# Mutations along the strand interface of a minibinder for YhcF

The surface that this binder covered on YhcF, a GntR-family DNA-binding transcriptional regulator from Paenibacillus, was built around the target's N-terminal strand. That strand offered a backbone edge for pairing, with a largely hydrophobic patch and a helix beside it and charged residues around the rim.

Target sequence: MFIELDLQGDVPLHEQIAQQIIAGIASGTLKPGKTLPSAKRLAADLRIKSQTVQKAYRTLQQDGFLLERYDGRLGMLVPTKEEMPRLTERYMDRLNSKLRSLAAEGRARGMTEAEFSRACVAIYRSDLSRMGDSLE

Starting design, a minibinder of 65 residues: GRYILYFWNDDNLTATLPFRASPEEFEEGAEEFLRRIRAIAREKGRLRPEDLEREVERFVRKYMQ

Backbone model:
Amino acid sequence: MFIELDLQGDVPLHEQIAQQIIAGIASGTLKPGKTLPSAKRLAADLRIKSQTVQKAYRTLQQDGFLLERYDGRLGMLVPTKEEMPRLTERYMDRLNSKLRSLAAEGRARGMTEAEFSRACVAIYRSDLSRMGDSLE
Amino acid sequence: GRYILYFWNDDNLTATLPFRASPEEFEEGAEEFLRRIRAIAREKGRLRPEDLEREVERFVRKYMQ
């Protein structure tokens, strides 16, 4: 497991953690069935508040990207390929809202449809776990 | 430092690496560290505590001075 934090960036730390766990799942860096550290252990190692990691884990659990084992002793797990969450109306609404904003700016800056489409495909095919400065 | 790189594996080996670096230096250093750790684990079948300590020390000397 690999997490990169920007302590001075505009994105809240709990969102950074959640985004990188999802990116690890998407890239295959986090394997199906992998056990994550407890929120307490991860927060201690990162020297951040435990509630920050708890919030990230709760969000991922609510969205189906982390599972609690039925006996509780095994902590949080990465779902199997068959257990992975599917597209939801909530996700699609969030996706469309962000795409609308990016497309409007791109068009205003003179970006062609072809250029915008190529950028989308390139990012979708990329290693999503890399840090960038698009959020700064 | 502005950045933290955190590593944890199934054997409970952990490393926390603070960076006082540009975004570009952090991205390069993080990719190099992960690539080297993966290569060691692949070559030796697992990552030992000694391997992780050596790679952390190498990283600190290269990126924390």

All the structures and binding outcomes described here were computed, and none was measured.

In the starting model, the binder's first strand ran antiparallel to the target's. Binder Arg2, Ile4, Tyr6 and Trp8 made backbone hydrogen bonds with target Leu7, Leu5, Ile3 and Met1, respectively, and the binder's second strand and first helix added further contacts. A script chose the mutations and applied them to the template, meaning the best design up to that point. Every mutated residue belonged to the binder.

## Thr14 to Pro

Mutating Thr14 to Pro sharply decreased predicted affinity. This second-strand threonine had only grazed target Arg41 and Asp45, yet the mutant could not be placed reliably on the target. Proline lacks an amide hydrogen and restricts the backbone, so a distorted strand seemed a likelier cause than lost contacts. The starting design remained the template.

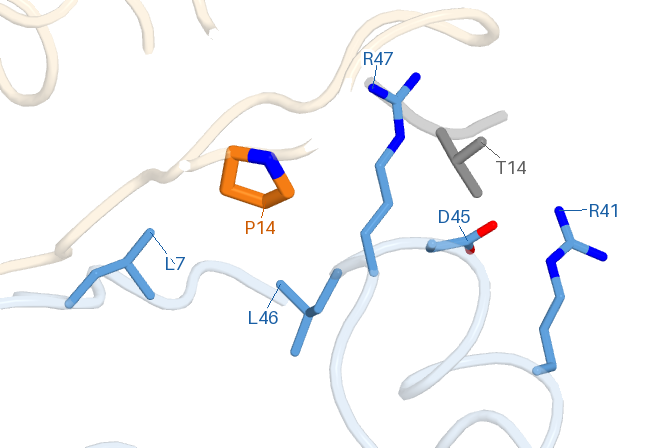
Thr14 to Pro laid onto the template's pose, with the old side chain in gray, the new one in orange and target residues including Arg41 and Asp45 in blue. Dashes in these pictures mark polar contacts in a single prediction; the text goes by what most predictions agree on, which may be fewer bonds.

## Arg2 to Leu and Tyr6 to Arg

The design combining Arg2 to Leu with Tyr6 to Arg scored far below the template. On the binder's first strand, Arg2 had rested against target Gln8, while Tyr6 had covered target Leu42, Asp45 and Leu46 and hydrogen-bonded to that aspartate. No dependable bound structure emerged. A charge among those leucines may have been costly, but either mutation could have caused the loss.

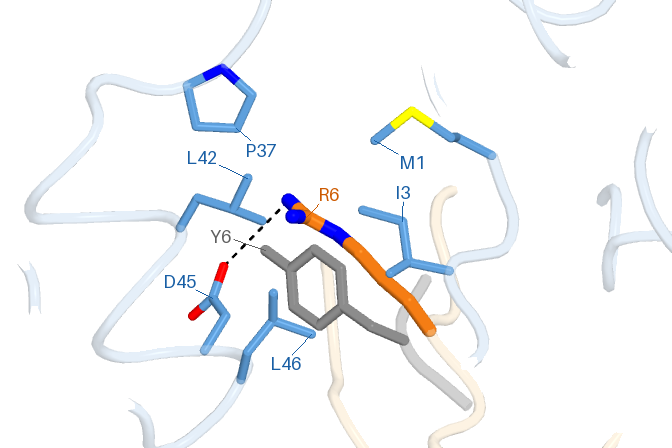
Tyr6 to Arg, with target Ile3, Pro37, Leu42, Asp45 and Leu46.

## Asp10 to His and Ala30 to Ile

With Asp10 to His and Ala30 to Ile, the design was predicted to bind much worse. Binder Asp10, in a loop, had brushed target Lys34, and binder Ala30, in the first helix, had lightly touched target Phe2 and Glu4. Such faint contacts did not explain the drop, and the mutant's placement was uncertain.

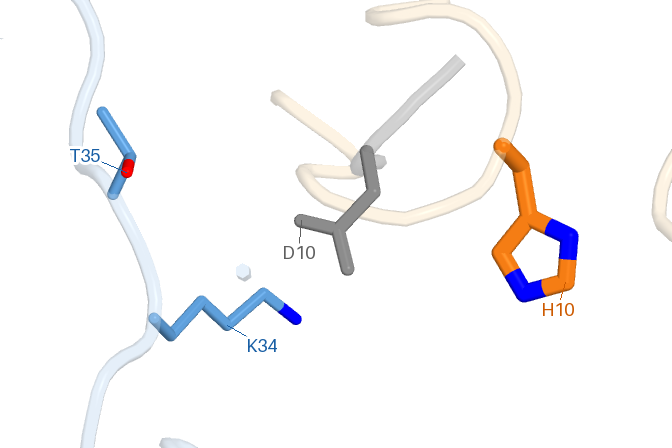
Asp10 to His superimposed on the template's pose, near target Lys34 and Thr35.

## Thr16 to Asn

Thr16 to Asn was expected to hurt binding. From the second strand, the threonine had hydrogen-bonded to the backbone of target Asp45. Asparagine can also donate a hydrogen bond, but it reaches farther and is less at home in a strand. Either difference might have mattered, though the new complex was too uncertain to tell.

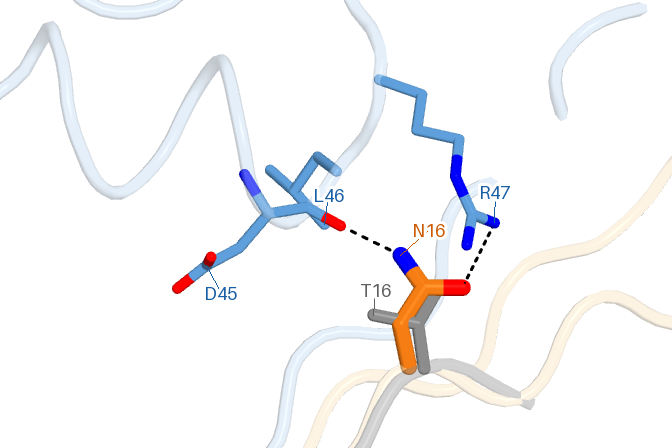
Thr16 to Asn beside target Asp45, Leu46 and Arg47.

## Ile4 to Arg and Tyr6 to Leu

Predicted affinity decreased when Ile4 to Arg was paired with Tyr6 to Leu. Binder Ile4 had lain against target Leu7 and Leu46, next to the patch covered by binder Tyr6. The mutations put a charge at one hydrophobic position and removed the ring and hydroxyl from the other. Both were plausible liabilities, and no clear binding mode was found.

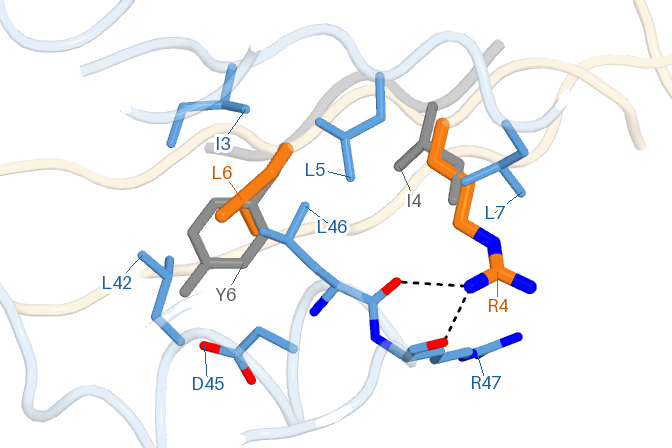
Ile4 to Arg and Tyr6 to Leu, with target Leu7, Leu42, Asp45 and Leu46.

## Tyr6 to Arg and Phe26 to Ile

Together, Tyr6 to Arg and Phe26 to Ile scored far below the template. Besides the tyrosine on the target helix, this design gave up a ring on the binder's first helix that had leaned on target Glu4 and Met131. Lost aromatic packing at either site could have accounted for its poorly defined complex.

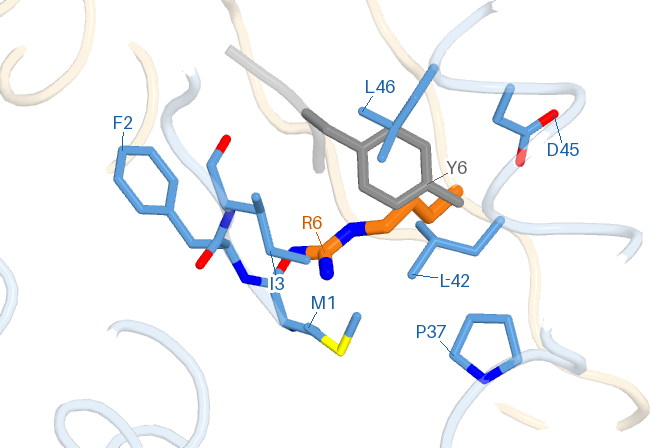
Tyr6 to Arg overlaid on the template's pose, among target Pro37, Leu42, Asp45 and Leu46.

## Arg2 to Leu and Ile4 to Val

Arg2 to Leu with Ile4 to Val was expected to hurt binding greatly. Valine kept the branched shape of binder Ile4 but had less reach toward target Leu7 and Leu46, and leucine removed the charge beside target Gln8. The binder's position was unresolved, and the conservative valine mutation could not be judged apart from its partner.

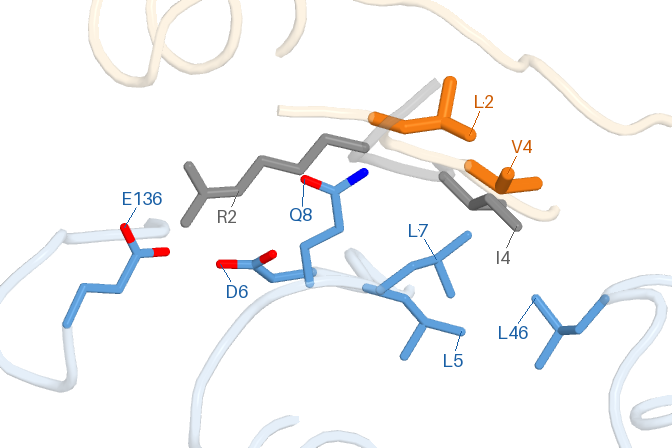
Arg2 to Leu and Ile4 to Val laid onto the template's pose, with target Asp6, Leu7, Gln8 and Leu46.

## Ile4 to Met and Asn12 to Gln

The design carrying Ile4 to Met and Asn12 to Gln was predicted to bind far worse. Binder Asn12, on the second strand, had made no lasting target contact, so suspicion fell on position 4. Flexible methionine may have fitted target Leu7 and Leu46 less well than isoleucine, but there was neither a trustworthy pose nor a single mutant to confirm it.

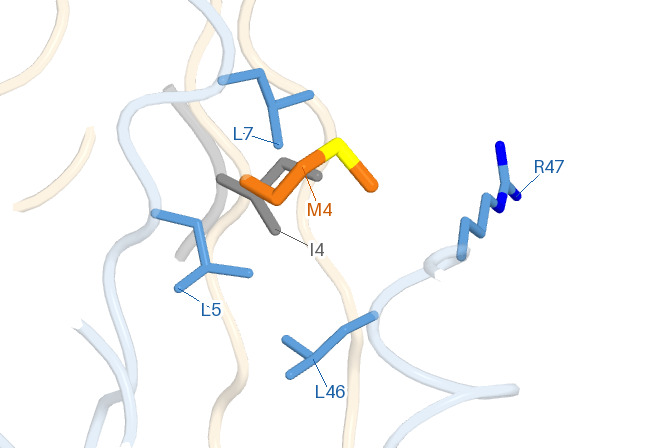
Ile4 to Met near target Leu5, Leu7, Leu46 and Arg47.

## Ile4 to Glu

On its own, Ile4 to Glu caused a large decrease in predicted affinity. The modelling settled on no convincing arrangement. Keeping the old one would have pressed a carboxylate against target Leu7 and Leu46, which could not compensate it for lost water, so this site probably needed a nonpolar side chain.

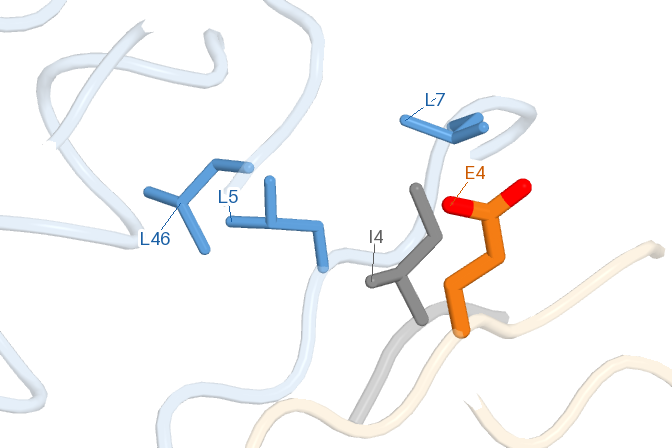
Ile4 to Glu, with target Leu5, Leu7 and Leu46.

## Arg2 to Gln

The Arg2 to Gln design scored far below the template. The arginine had paired with the backbone of target Leu7 and lain along target Gln8. Glutamine could in principle do both, so those contacts did not explain why the mutant lacked a reliable pose. Losing a positive charge near target Asp6 was one possible reason.

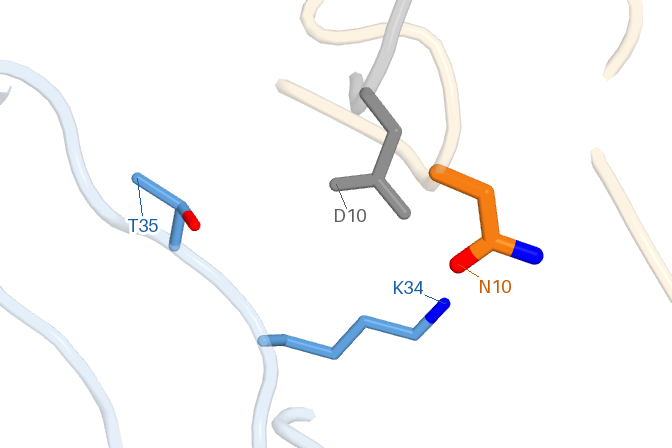
Arg2 to Gln near target Asp6, Gln8 and Glu136.

## Leu5 to Lys

Predicted affinity fell steeply with Leu5 to Lys. This leucine, on the binder's first strand, had sat against the ring of target Phe2. Lysine presumably made a poor substitute in a hydrophobic contact so close to the paired backbones, although its own contacts could not be established.

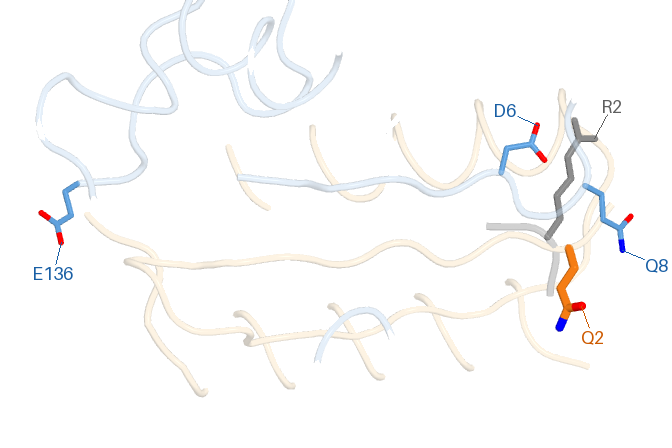
Binder Leu5 to Lys, with target Phe2, Ile3, Glu4 and Met131.

## Glu27 to Pro and Leu34 to Phe

Glu27 to Pro and Leu34 to Phe gave a design predicted to bind much worse. Both lay in the binder's first helix, where Glu27 had skimmed target Arg130 and Leu34 had contacted target Phe2. Proline might have disturbed the helix, or the larger ring might have crowded that phenylalanine. The ill-defined complex left both possibilities open.

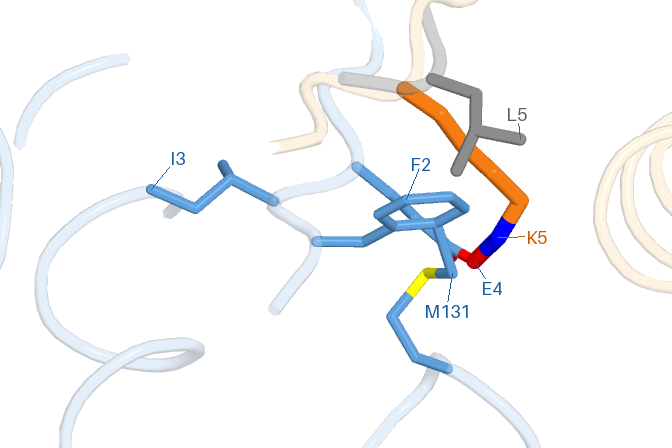
Leu34 to Phe superimposed on the template's pose, beside target Phe2.

## Tyr6 to Arg and Arg38 to Gln

Combining Tyr6 to Arg with Arg38 to Gln was expected to hurt severely. Binder Arg38, in the first helix, had no persistent contact with the target, and the mutant could not be positioned with confidence. Every design with arginine at position 6 scored far lower, which suggested a poor match to target Leu42 and Leu46 despite the nearby Asp45, though that mutation was never tested alone.

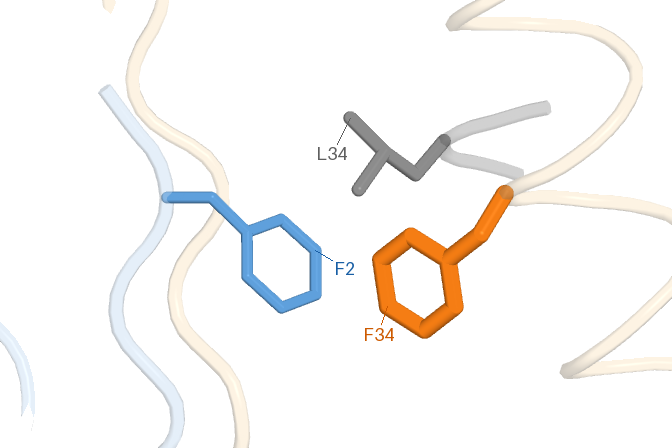

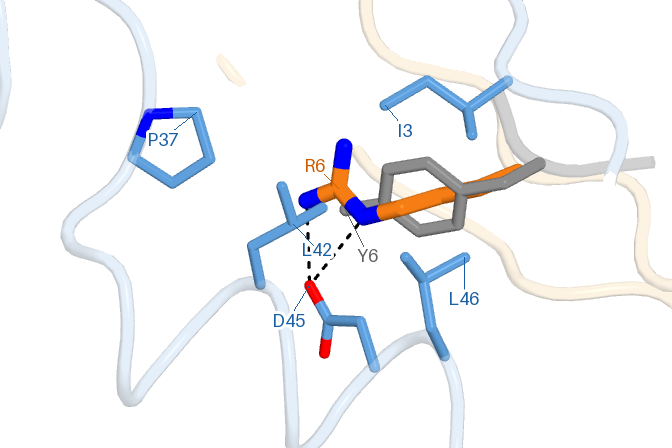

Tyr6 to Arg among target Ile3, Pro37, Leu42, Asp45 and Leu46.

## Ile4 to Val and Trp8 to Tyr

With Ile4 to Val and Trp8 to Tyr, the design scored far below the template, which was still the starting sequence. Binder Trp8 had spread across target Met1, Thr35, Leu36 and Pro37. Both mutations shrank side chains on the same face of the first strand, so thinner packing was a reasonable inference, but no credible pose was available to check it.

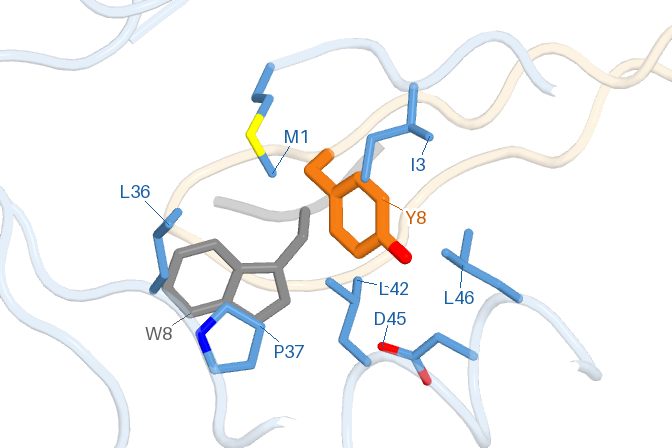
Trp8 to Tyr, with target residues including Met1, Leu36 and Pro37.

## Tyr6 to Trp

Tyr6 to Trp greatly increased predicted affinity. The tryptophan kept the backbone pairing with target Ile3, the packing against target Leu42 and Leu46, and a hydrogen bond to target Asp45. It no longer packed against that aspartate, but now reached target Ile3 and Pro37. The larger indole apparently filled the hydrophobic patch more fully while still offering a hydrogen-bond donor. This design became the template.

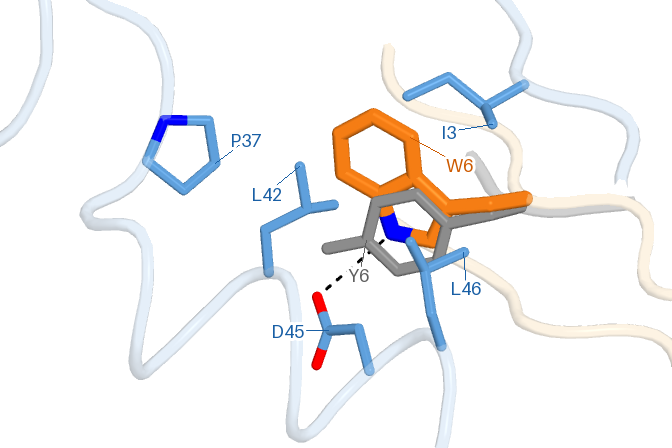
Tyr6 to Trp, with target Ile3, Pro37, Leu42, Asp45 and Leu46.

## Leu34 to Lys

Added to the Trp6 template, Leu34 to Lys was predicted to bind better. In that template the leucine had touched target Phe2 and Met131. The lysine kept the Phe2 contact and exchanged Met131 for target Glu4, with which it formed a salt bridge. It probably suited this spot because its aliphatic stem could cover the ring while its amine met the acid.

Elsewhere, binder Phe33 came against target Phe2, and binder Asp10 formed a salt bridge with the target's own Lys34. Less favorably, binder Glu31 approached the like charge of target Glu4, and binder Trp8 lost its packing against target Met1. The mutation was carried forward with Trp6.

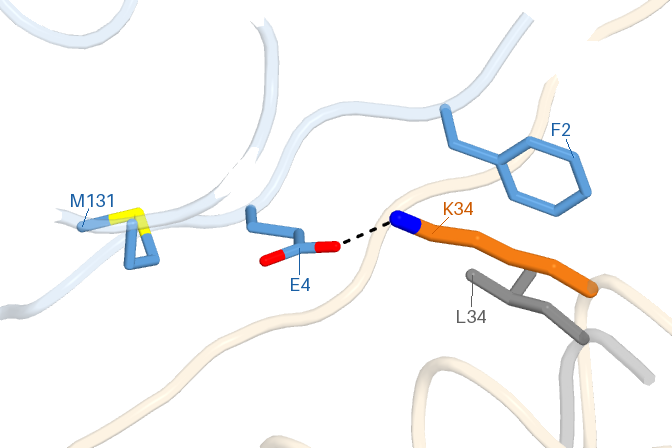
Binder Leu34 to Lys near target Phe2, Glu4 and Met131.

## Gly1 to Tyr and Phe7 to Tyr

The design adding Gly1 to Tyr and Phe7 to Tyr scored above the template. At the binder's N terminus, glycine had scarcely reached target Leu7, whereas tyrosine packed against it. At position 7 on the first strand, both the old and new rings contacted target Phe2. Binder Trp8 also regained its packing with target Met1, and binder Asp10 gained a salt bridge with target Lys31. Covering target Leu7 may have helped, but neither mutation could be credited separately. Both were kept.

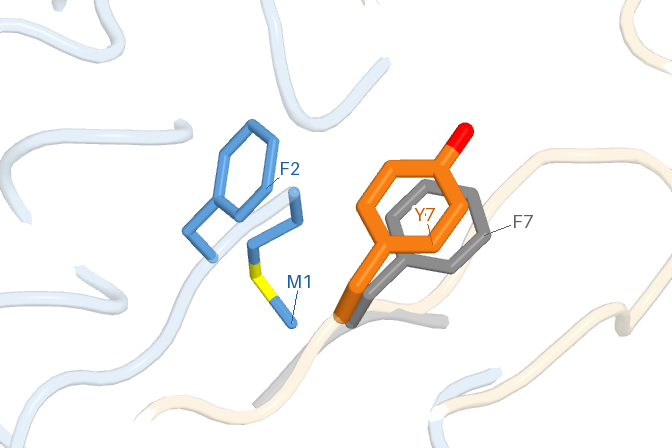
Phe7 to Tyr beside target Met1 and Phe2.

## The best design and what the target favored

The best design carried Gly1 to Tyr, Tyr6 to Trp, Phe7 to Tyr and Leu34 to Lys. It was predicted to bind far better than the start, and its interface was modelled with confidence.

Final sequence: YRYILWYWNDDNLTATLPFRASPEEFEEGAEEFKRRIRAIAREKGRLRPEDLEREVERFVRKYMQ

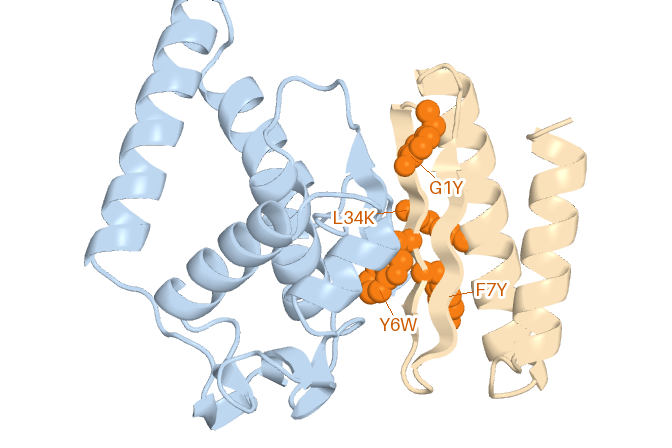
The whole final complex, with the target in pale blue, the binder in pale orange and side chains that differ from the start as orange spheres.

The predictions favored a binder strand paired with the target's N-terminal strand through positions 2, 4, 6 and 8. The preferred side chains were arginine at 2, salt-bridged to target Asp6 in the final model, and hydrophobic isoleucine at 4, against target Leu7 and Leu46. Tryptophan at 6, a large ring with a donor for target Asp45, gave the clearest gain, and tryptophan at 8 covered the region around target Pro37.

Around target Phe2, the best model placed binder Leu5, Tyr7, Phe33 and Ile37, with binder Lys34 also reaching target Glu4. Binder Tyr1 and Phe26 added aromatic packing, while Asp10 and Thr16 supplied polar contacts at the edges.

Single mutations argued against glutamine at binder position 2, an acid at 4, lysine at 5, proline at 14 and asparagine at 16. Paired mutations suggested, less firmly, avoiding arginine at 6 and smaller side chains at 4, 6 and 8. Overall, the predictions favored nonpolar bulk along the middle of the paired strand, with charges placed at the rim beside an opposite charge on the target.